The target is an Activator of Hsp90 ATPase homologue 1/2-like C-terminal domain-containing protein from the Bacteroidota/Chlorobiota group; the sequence here may be one domain of it.

Target sequence: MTTTDFTLTLTTKRTPMEVFNAITNVRGWWSGYYSEVIEGSTREPDDEFVFRAGDGAHYSKQKLVEVIPNKRLVWLITEAELTFVEEKHEWTGTRIIFDISEKAGNTELVFTHEGLNPDFQCFDACAPAWTQYLRNKLLPLIDNTNRMSSNC

The site combines several surfaces. Loops supply G32, Y33 and Y34, then G54 and D55, then T83, F84, V85 and E86. A57 lies on a strand, and helices contribute D124, A125, Q132, N136 and K137. The site therefore offers aromatic and greasy patches alongside charges of both signs.

The binder is a 67-residue minibinder.

Starting binder: NQEDEEVEAYIDWLETIIAALLKRLRRKLREGGPRSREEVEAIAAELERKLRQLADALRERARRRQQ

Modelled complex:
């Protein structure tokens, strides 16, 4: 059976390096909606961070298990607890994957949460939240990476 | 403004979580089975906590609209 893991594609005029650097600034984009707290390191291979959101509704721990500079990042979910579903640990063992490529003069970023599919009990909460973070936090962070706040 | 957008997103998220908890509660009440009473009590406790959080968020929204 083909799984329909959550995926979202973003396109930007910024370079793969600028996209890569923005992605590793996890505090810059995986925040701003649900009282998020991030503790740990988010830039080097084997770095680990904890993400907490929603006043205890979401806990997860990520380990950076694959880094190909300017091309790919993979975070393995090593621990998780989502208190609003029966399968509270279902994020554990899933992967957050960023793939960066160049296409027709633009940079394409494909985000995949491997394992997160509509059969997950949390999907109705998690998929919209990912879309909000990626489109409304990450993409603006990417597009403004080399800009100073005094612009405009 | 951005803080108002963040409060609205939090309210929407809480409503989604509450809906998920209600769905679980209804399923557990229909299924019964071993440990059902403990599971129902746990779901109800979490639901109560999320409802209090929603009430607080709605009061915060009302406070911001008065400014």
């Amino acid at each position: 059976m083909t799984t329909t893991d959550f995926t979202l594609t973003l396109t930007t005029k910024r370079t793969p390096m600028e996209v890569f650097n923005a992605i590793t600034n996890v505090r810059g984009w995986w925040s701003g909606y649900y009282s998020e707290v991030i503790e740990g390191s988010t830039r080097e291979p084997d770095d680990e961070f904890v993400f907490r959101a929603g006043d205890g509704a979401h806990y997860s721990k990520q380990k950076l298990v694959e880094v190909i500079p300017n091309k790919r990042l993979v975070w393995l979910i090593t621990e998780a607890e989502l208190t609003f579903v029966e399968e509270k640990h279902e994020w554990t063992g899933t992967r957050i994957i960023f793939d960066i490529s160049e296409k027709a003069g633009n940079t394409e970023l494909v985000f995949t949460h491997e394992g997160l599919n509509p059969d997950f009990q949390c999907f109705d909460a998690c998929a919209p939240a990912w879309t909000q973070y990626l489109r409304n936090k990450l993409l603006p962070l990417i597009d403004n990476t080399n800009r100073m706040s005094s612009n405009c | 403004n951005q803080e108002d957008e963040e409060v609205e997103a939090y309210i929407d998220w809480l409503e989604t979580i509450i809906a998920a908890l209600l769905k679980r509660l209804r399923r557990k009440l229909r299924e019964g089975g071993p440990r059902s009473r403990e599971e129902v009590e746990a779901i109800a406790a979490e639901l109560e906590r999320k409802l209090r959080q929603l009430a607080d968020a709605l009061r915060e929204r009302a406070r911001r609209r008065q400014q």

Its first helix runs along most of the site, from E6 near target K137 to K28 near target E86. Its second helix reaches target T83, G54 and D55 through E46, R49 and K50. The structures and the direction of every binding change described here are computed predictions, with no measurement behind them.

The first step pairs two mutations, A to V at position 9 and R to K at position 49. Quick pass on the pair: it is predicted to help binding by a large margin, and it becomes the current lead. On helix 1, A9 packs against target Y33; V9 keeps that contact and adds Q132. On helix 2, K49 keeps R49's H-bond to the backbone of target D55 and adds a salt bridge with that residue. Extra greasy surface and a new charge pairing may both help, but the pair doesn't show which matters more.

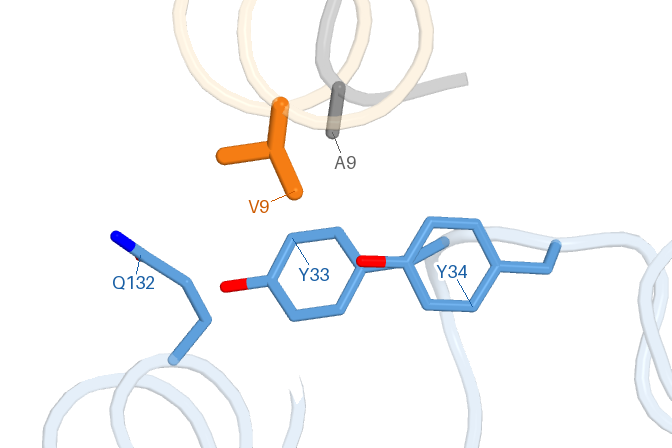
A to V at position 9, with target Y33, Y34 and Q132; the old side chain is gray, the new one orange and the target's residues blue. Dashes in these pictures mark polar contacts in a single prediction; the description keeps to bonds found in a majority of the models.

The next step changes neighbors at the start of helix 1, E to A at position 5 and E to M at position 6. One would expect this variant, compared with the current lead, to bind the target more weakly, so the lead stays. E5 H-bonds to target N136, and A5 has no lasting contact. E6 packs on target Y33 and forms a salt bridge with K137; M6 keeps only the packing. The likely cost is lost polar and charged pairing, though the two losses can't be separated.

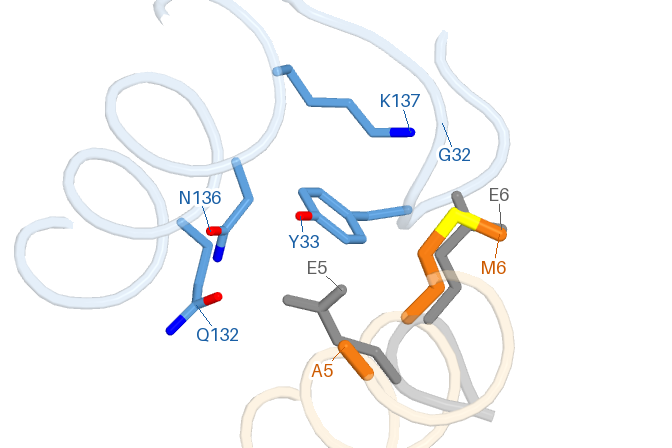
E to A at position 5 and E to M at position 6, near target G32, Y33, Q132, N136 and K137.

Farther along helix 1, this step makes the mutations R to I at position 24 and R to Y at position 27. If both are made, predicted binding to the target is likely to be poorer, and the lead is unchanged. R24 H-bonds to the backbone of target T83 and packs on V85 and E86, while R27 forms a salt bridge with E86. I24 packs on F84 and V85 instead, and Y27 only grazes E86. K28 also loses its salt bridge with E86. Giving up positive charge beside an acidic residue plausibly explains the drop.

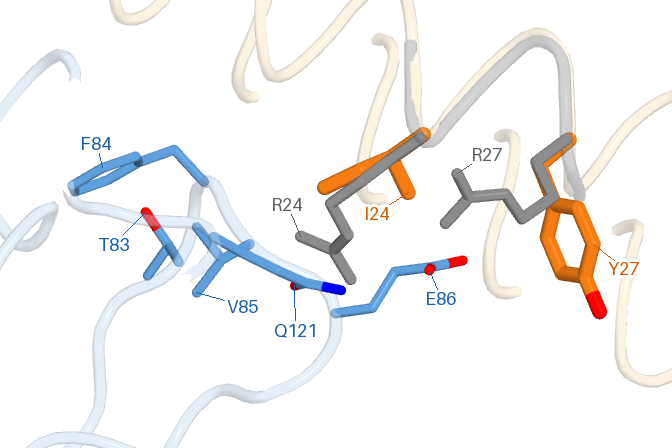
R to I at position 24 and R to Y at position 27, with target T83, F84, V85, E86 and Q121.

Two helix 1 positions change next, E to T at position 6 and I to G at position 17. With both in place, predicted binding falls sharply; the lead is kept. E6 normally pairs with target K137 and packs on Y33, while I17 packs on F84. The model can't place this variant reliably, so its new contacts can't be read. T6 has no charge to offer K137 and G17 has almost no side chain to cover F84, so either could contribute.

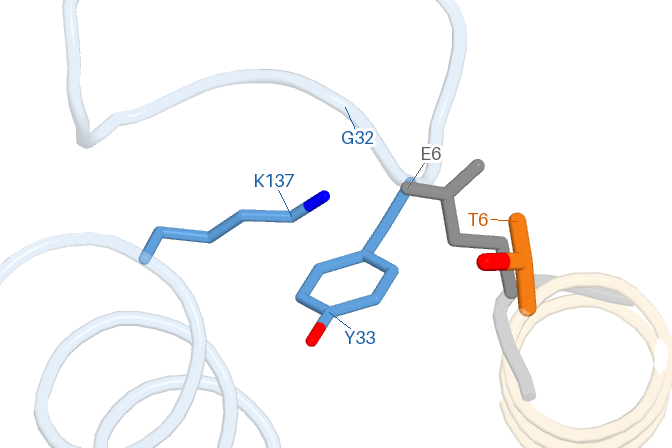
E to T at position 6, laid onto the earlier design's pose, with target G32, Y33 and K137.

One mutation on each helix follows, L to R at position 21 and E to A at position 46. In terms of binding, the pair is predicted to be a large step backward from the current lead, which remains in place. L21 packs on target F84, whereas E46 makes only light contact with A57 and T83. No dependable pose emerges for the variant. Putting a charged side chain where a greasy one meets an aromatic ring is a plausible cause, but E46A may add to it.

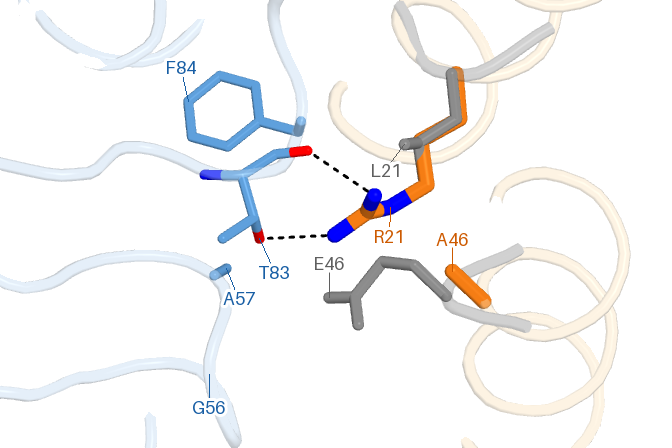
L to R at position 21 and E to A at position 46, near target G56, A57, T83 and F84.

Position 21 changes again, now L to I, together with R to Y at position 24. Quick pass on the pair: it seems to hurt binding badly, by prediction, so the lead survives. L21 packs on target F84, and R24 holds the backbone of T83 while packing on V85 and E86. The variant's placement is too uncertain to show what replaces these contacts. I21 is still greasy, so the loss of R24's positive charge near E86 is the more obvious suspect, though not an isolated one.

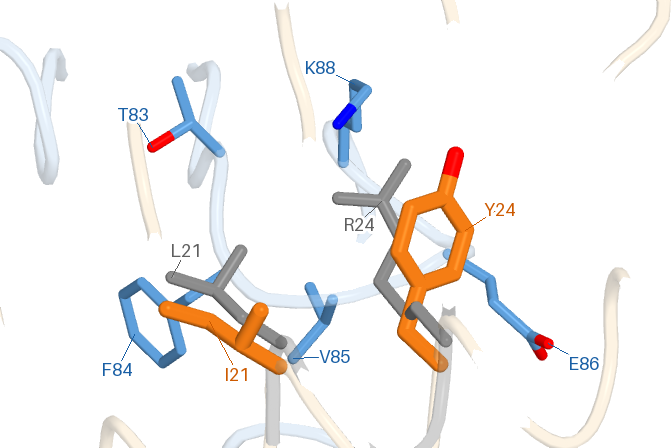
L to I at position 21 and R to Y at position 24, with target T83, F84, V85, E86 and K88.

This step combines E to I at position 6 with W to S at position 13, both on helix 1. One would expect the variant, compared with the current lead, to bind the target much more weakly in the model, and it isn't carried forward. E6 supplies the salt bridge with target K137, and W13 packs on Y34. The new arrangement can't be trusted in detail. S13 is small and polar, a poor substitute for a broad aromatic surface, while I6 can't pair with K137; both may matter.

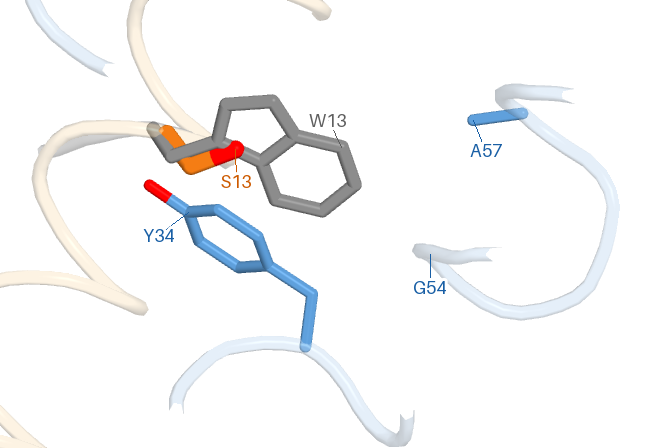
W to S at position 13, with target Y34, G54 and A57.

W13 is tested again, this time W to H, alongside T to E at position 16. If both are made, binding to the target is likely to be comparable, according to the prediction; the current lead is retained. H13 still packs on target Y34 and also meets A125. E16 keeps T16's packing on A125 and adds D124, but brings like charges together there. Retained aromatic contact may offset that repulsion, which would fit the level result.

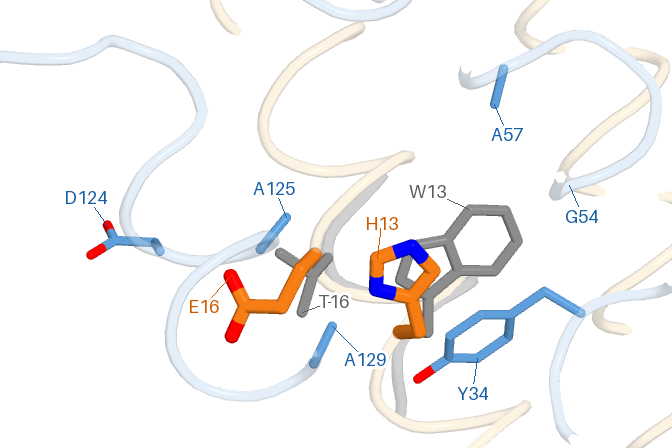
W to H at position 13 and T to E at position 16, near target Y34, G54, A57, D124, A125 and A129.

Next come Y to W at position 10 and L to V at position 21. With both in place, predicted binding falls, and the lead doesn't change. W10 keeps Y10's packing on target Y34 and adds G54, while V21 still packs on F84. R24 even gains an H-bond to the backbone of V85. These contacts don't explain the decline; the smaller V21 may cover F84 less fully, but that is only a possibility.

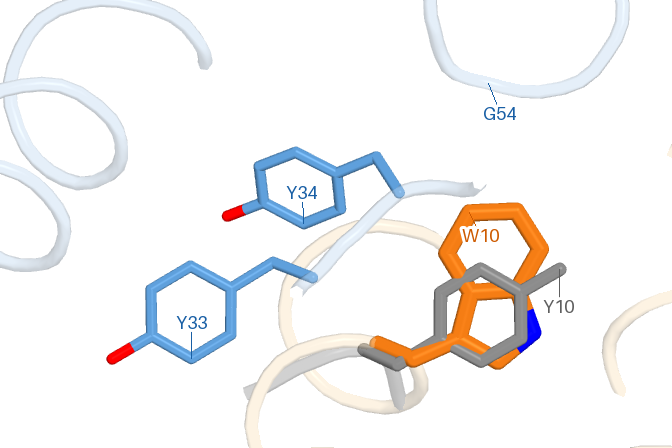
Y to W at position 10, with target Y33, Y34 and G54.

The following step joins A to I at position 20 on helix 1 with E to A at position 48 on helix 2. In terms of binding, the pair is predicted to be a large improvement over the current lead, and it replaces it. A20 already packs on target F84, and I20 does so with a bigger greasy side chain, a plausible source of the gain. Position 48 has no lasting target contact before or after, though its contribution can't be excluded. Nearby, R24 now packs on F84 and H-bonds to its backbone instead of T83's, and E6 also packs on G32.

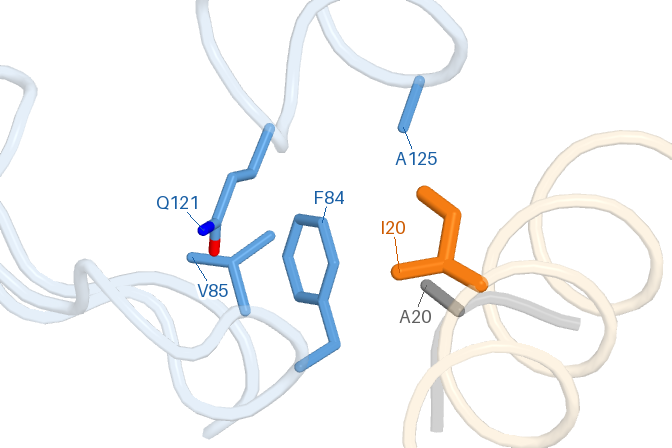
A to I at position 20, with target F84, V85, Q121 and A125.

Helix 2 takes both of the next mutations, E to K at position 39 and K to M at position 50. Quick pass on the pair: it seems binding-neutral in the prediction, so the lead holds. E39 sits near target E86, an unfavorable like charge that K39 removes. K50 H-bonds to the backbone of target G54; M50 loses that and merely brushes A57. Relief of repulsion may balance the lost H-bond, but the pair can't prove it.

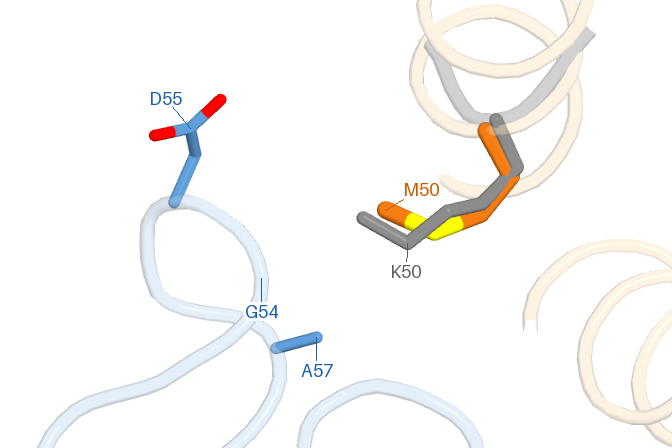
K to M at position 50, with target G54, D55 and A57.

Two more helix 2 positions change together, Q to N at position 53 and R to E at position 59. One would expect this variant, compared with the current lead, to bind the target more tightly, by prediction, and it becomes the new lead. N53 keeps Q53's H-bond to target D55 with a shorter side chain. Position 59 has no lasting target contact in either version. K49 now packs on D55 as well as pairing with it, but the contacts don't clearly account for the gain.

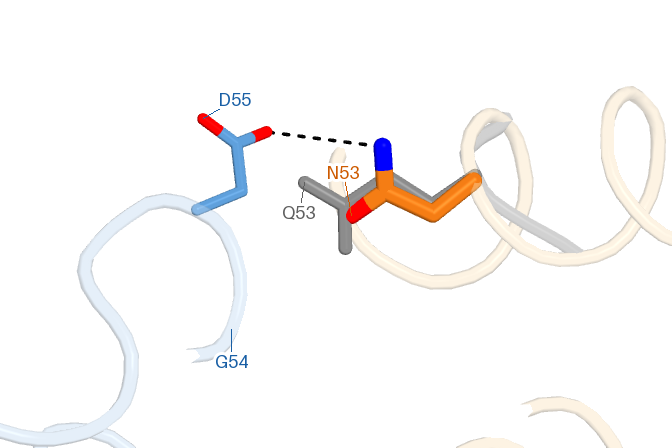
Q to N at position 53, beside target G54 and D55.

Attention returns to helix 1 with E to I at position 6 and I to M at position 17. If both are made, predicted binding is likely to be poorer; the lead stays put. I6 keeps packing on target Y33 but loses G32 and the salt bridge with K137. M17 still packs on F84 and adds A57. On helix 2, K49 loses its salt bridge with D55 and K50 its H-bond to the backbone of G54. Lost charge pairing is the likeliest reason, with M17's share unresolved.

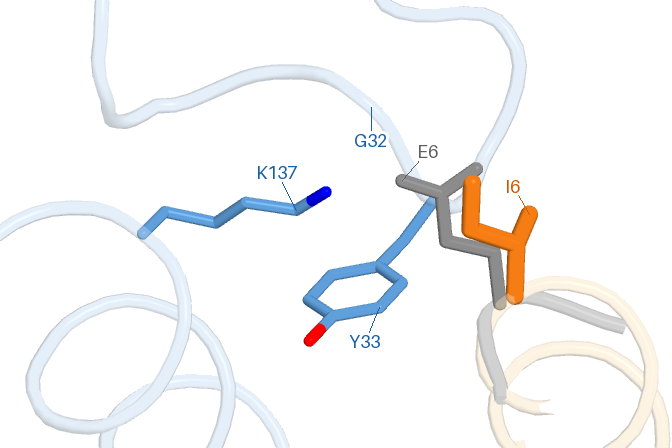
E to I at position 6, with target G32, Y33 and K137.

Both arginines near target E86 change in this step, R to Y at position 24 and R to H at position 27. With the two in place, predicted binding falls steeply, and the current lead is kept. R24 packs on target F84, V85 and E86 and H-bonds to the backbone of F84, while R27 forms a salt bridge with E86. No trustworthy pose shows what Y24 and H27 do instead. Weaker positive charge opposite E86 is a reasonable explanation for the pair.

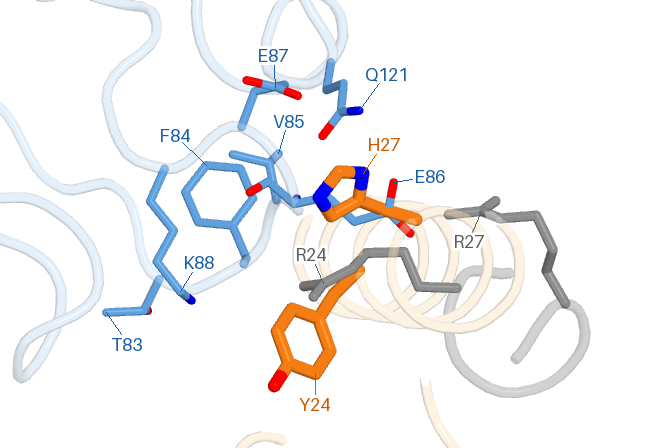
R to Y at position 24 and R to H at position 27, laid onto the earlier design's pose, with target T83, F84, V85, E86, E87, K88 and Q121.

Helix 1 now receives E to Q at position 6 and I to Y at position 17. In terms of binding, the pair is predicted to be a large step backward from the current lead, which isn't replaced. Q6 packs on target Y33 and H-bonds to the backbone of G32, but can't form E6's salt bridge with K137. Y17 spreads over Y34, A57, F84 and A125. Meanwhile W13 leaves G54 and A57 for A129, Q132 and Y133. The bulky Y17 may disturb the neighboring fit, so added contacts needn't mean better predicted binding.

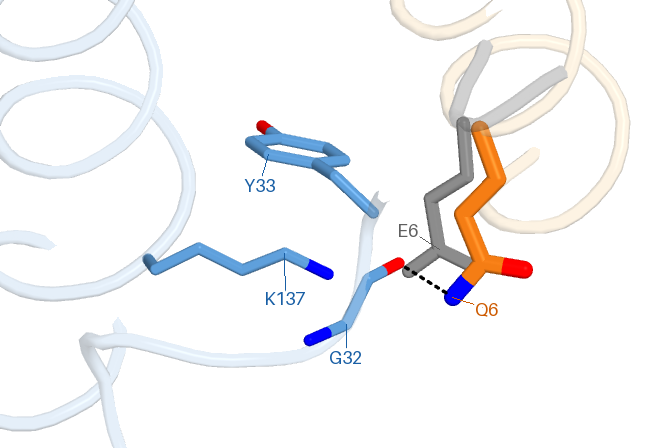
E to Q at position 6, with target G32, Y33 and K137.

The next pair is T to R at position 16 and L to Y at position 21. Quick pass on these mutations: they seem to hurt binding, by prediction, and the lead remains. R16 H-bonds to the backbone of target D124 and packs on A125 and P128; Y21 still packs on F84. Across on helix 2, however, E46 loses its H-bond to T83, and K49 loses its packing on D55 and its H-bond to that residue's backbone. The larger side chains may upset the fit, though neither is isolated.

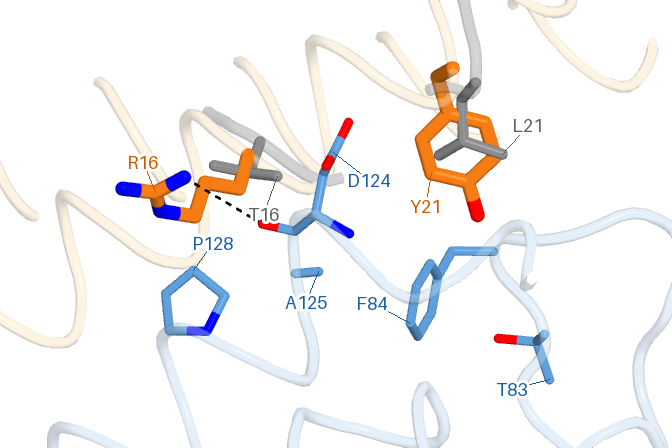
T to R at position 16 and L to Y at position 21, near target T83, F84, D124, A125 and P128.

The last step places leucine on both helices, E to L at position 6 and E to L at position 46. One would expect this variant, compared with the current lead, to bind the target more weakly in the model, so it is set aside. L6 still packs on target Y33 but loses G32 and the salt bridge with K137. L46 packs on T83 in place of E46's H-bond, and N53 loses its H-bond to D55. Greasy contact probably doesn't repay the lost polar pairing.

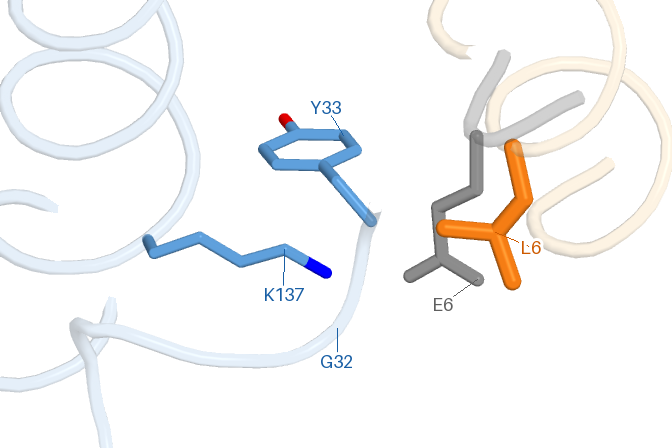
E to L at position 6, with target G32, Y33 and K137.

The overall best is therefore the lead set by Q53N and R59E, which also carries A9V, R49K, A20I and E48A. Its predicted binding is far better than the starting binder's.

Final binder: NQEDEEVEVYIDWLETIIAILLKRLRRKLREGGPRSREEVEAIAAELAKKLRNLADALEERARRRQQ

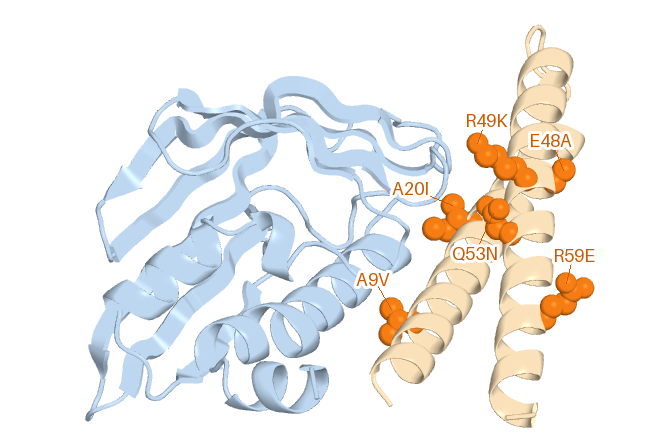
The whole final complex, with the target pale blue, the binder pale orange and the side chains that differ from the start shown as orange spheres.

What this target wants, the predictions suggest, is a greasy center with well-placed charges around it. Binder I17, I20 and L21 gather on target F84. Larger greasy bulk at position 20 is favored, while every replacement tried at 17 or 21 comes with weaker predicted binding, always alongside another mutation. V9 suits the neighborhood of Y33, Y34 and Q132. At position 13, an aromatic side chain facing Y34 looks useful: H is tolerated in its pair, while S appears in a much weaker one.

Charge matters at the edges. E6 opposite target K137 is worth keeping: no uncharged replacement is favored, even when packing on Y33 survives, though each has a partner mutation. R24 and R27 suit the area around F84 and E86, and the pairs that replace them do poorly. On helix 2, K49 and N53 both engage D55, and E46 can H-bond to T83. K50's contact with the G54 backbone may be less critical, since its loss alongside E39K leaves predicted binding level.

The predictions favor avoiding charge against F84, loss of acid opposite K137 and loss of base opposite E86. They also caution against judging a mutation by new contacts alone, because a bulky side chain can gain some while its neighbors lose theirs.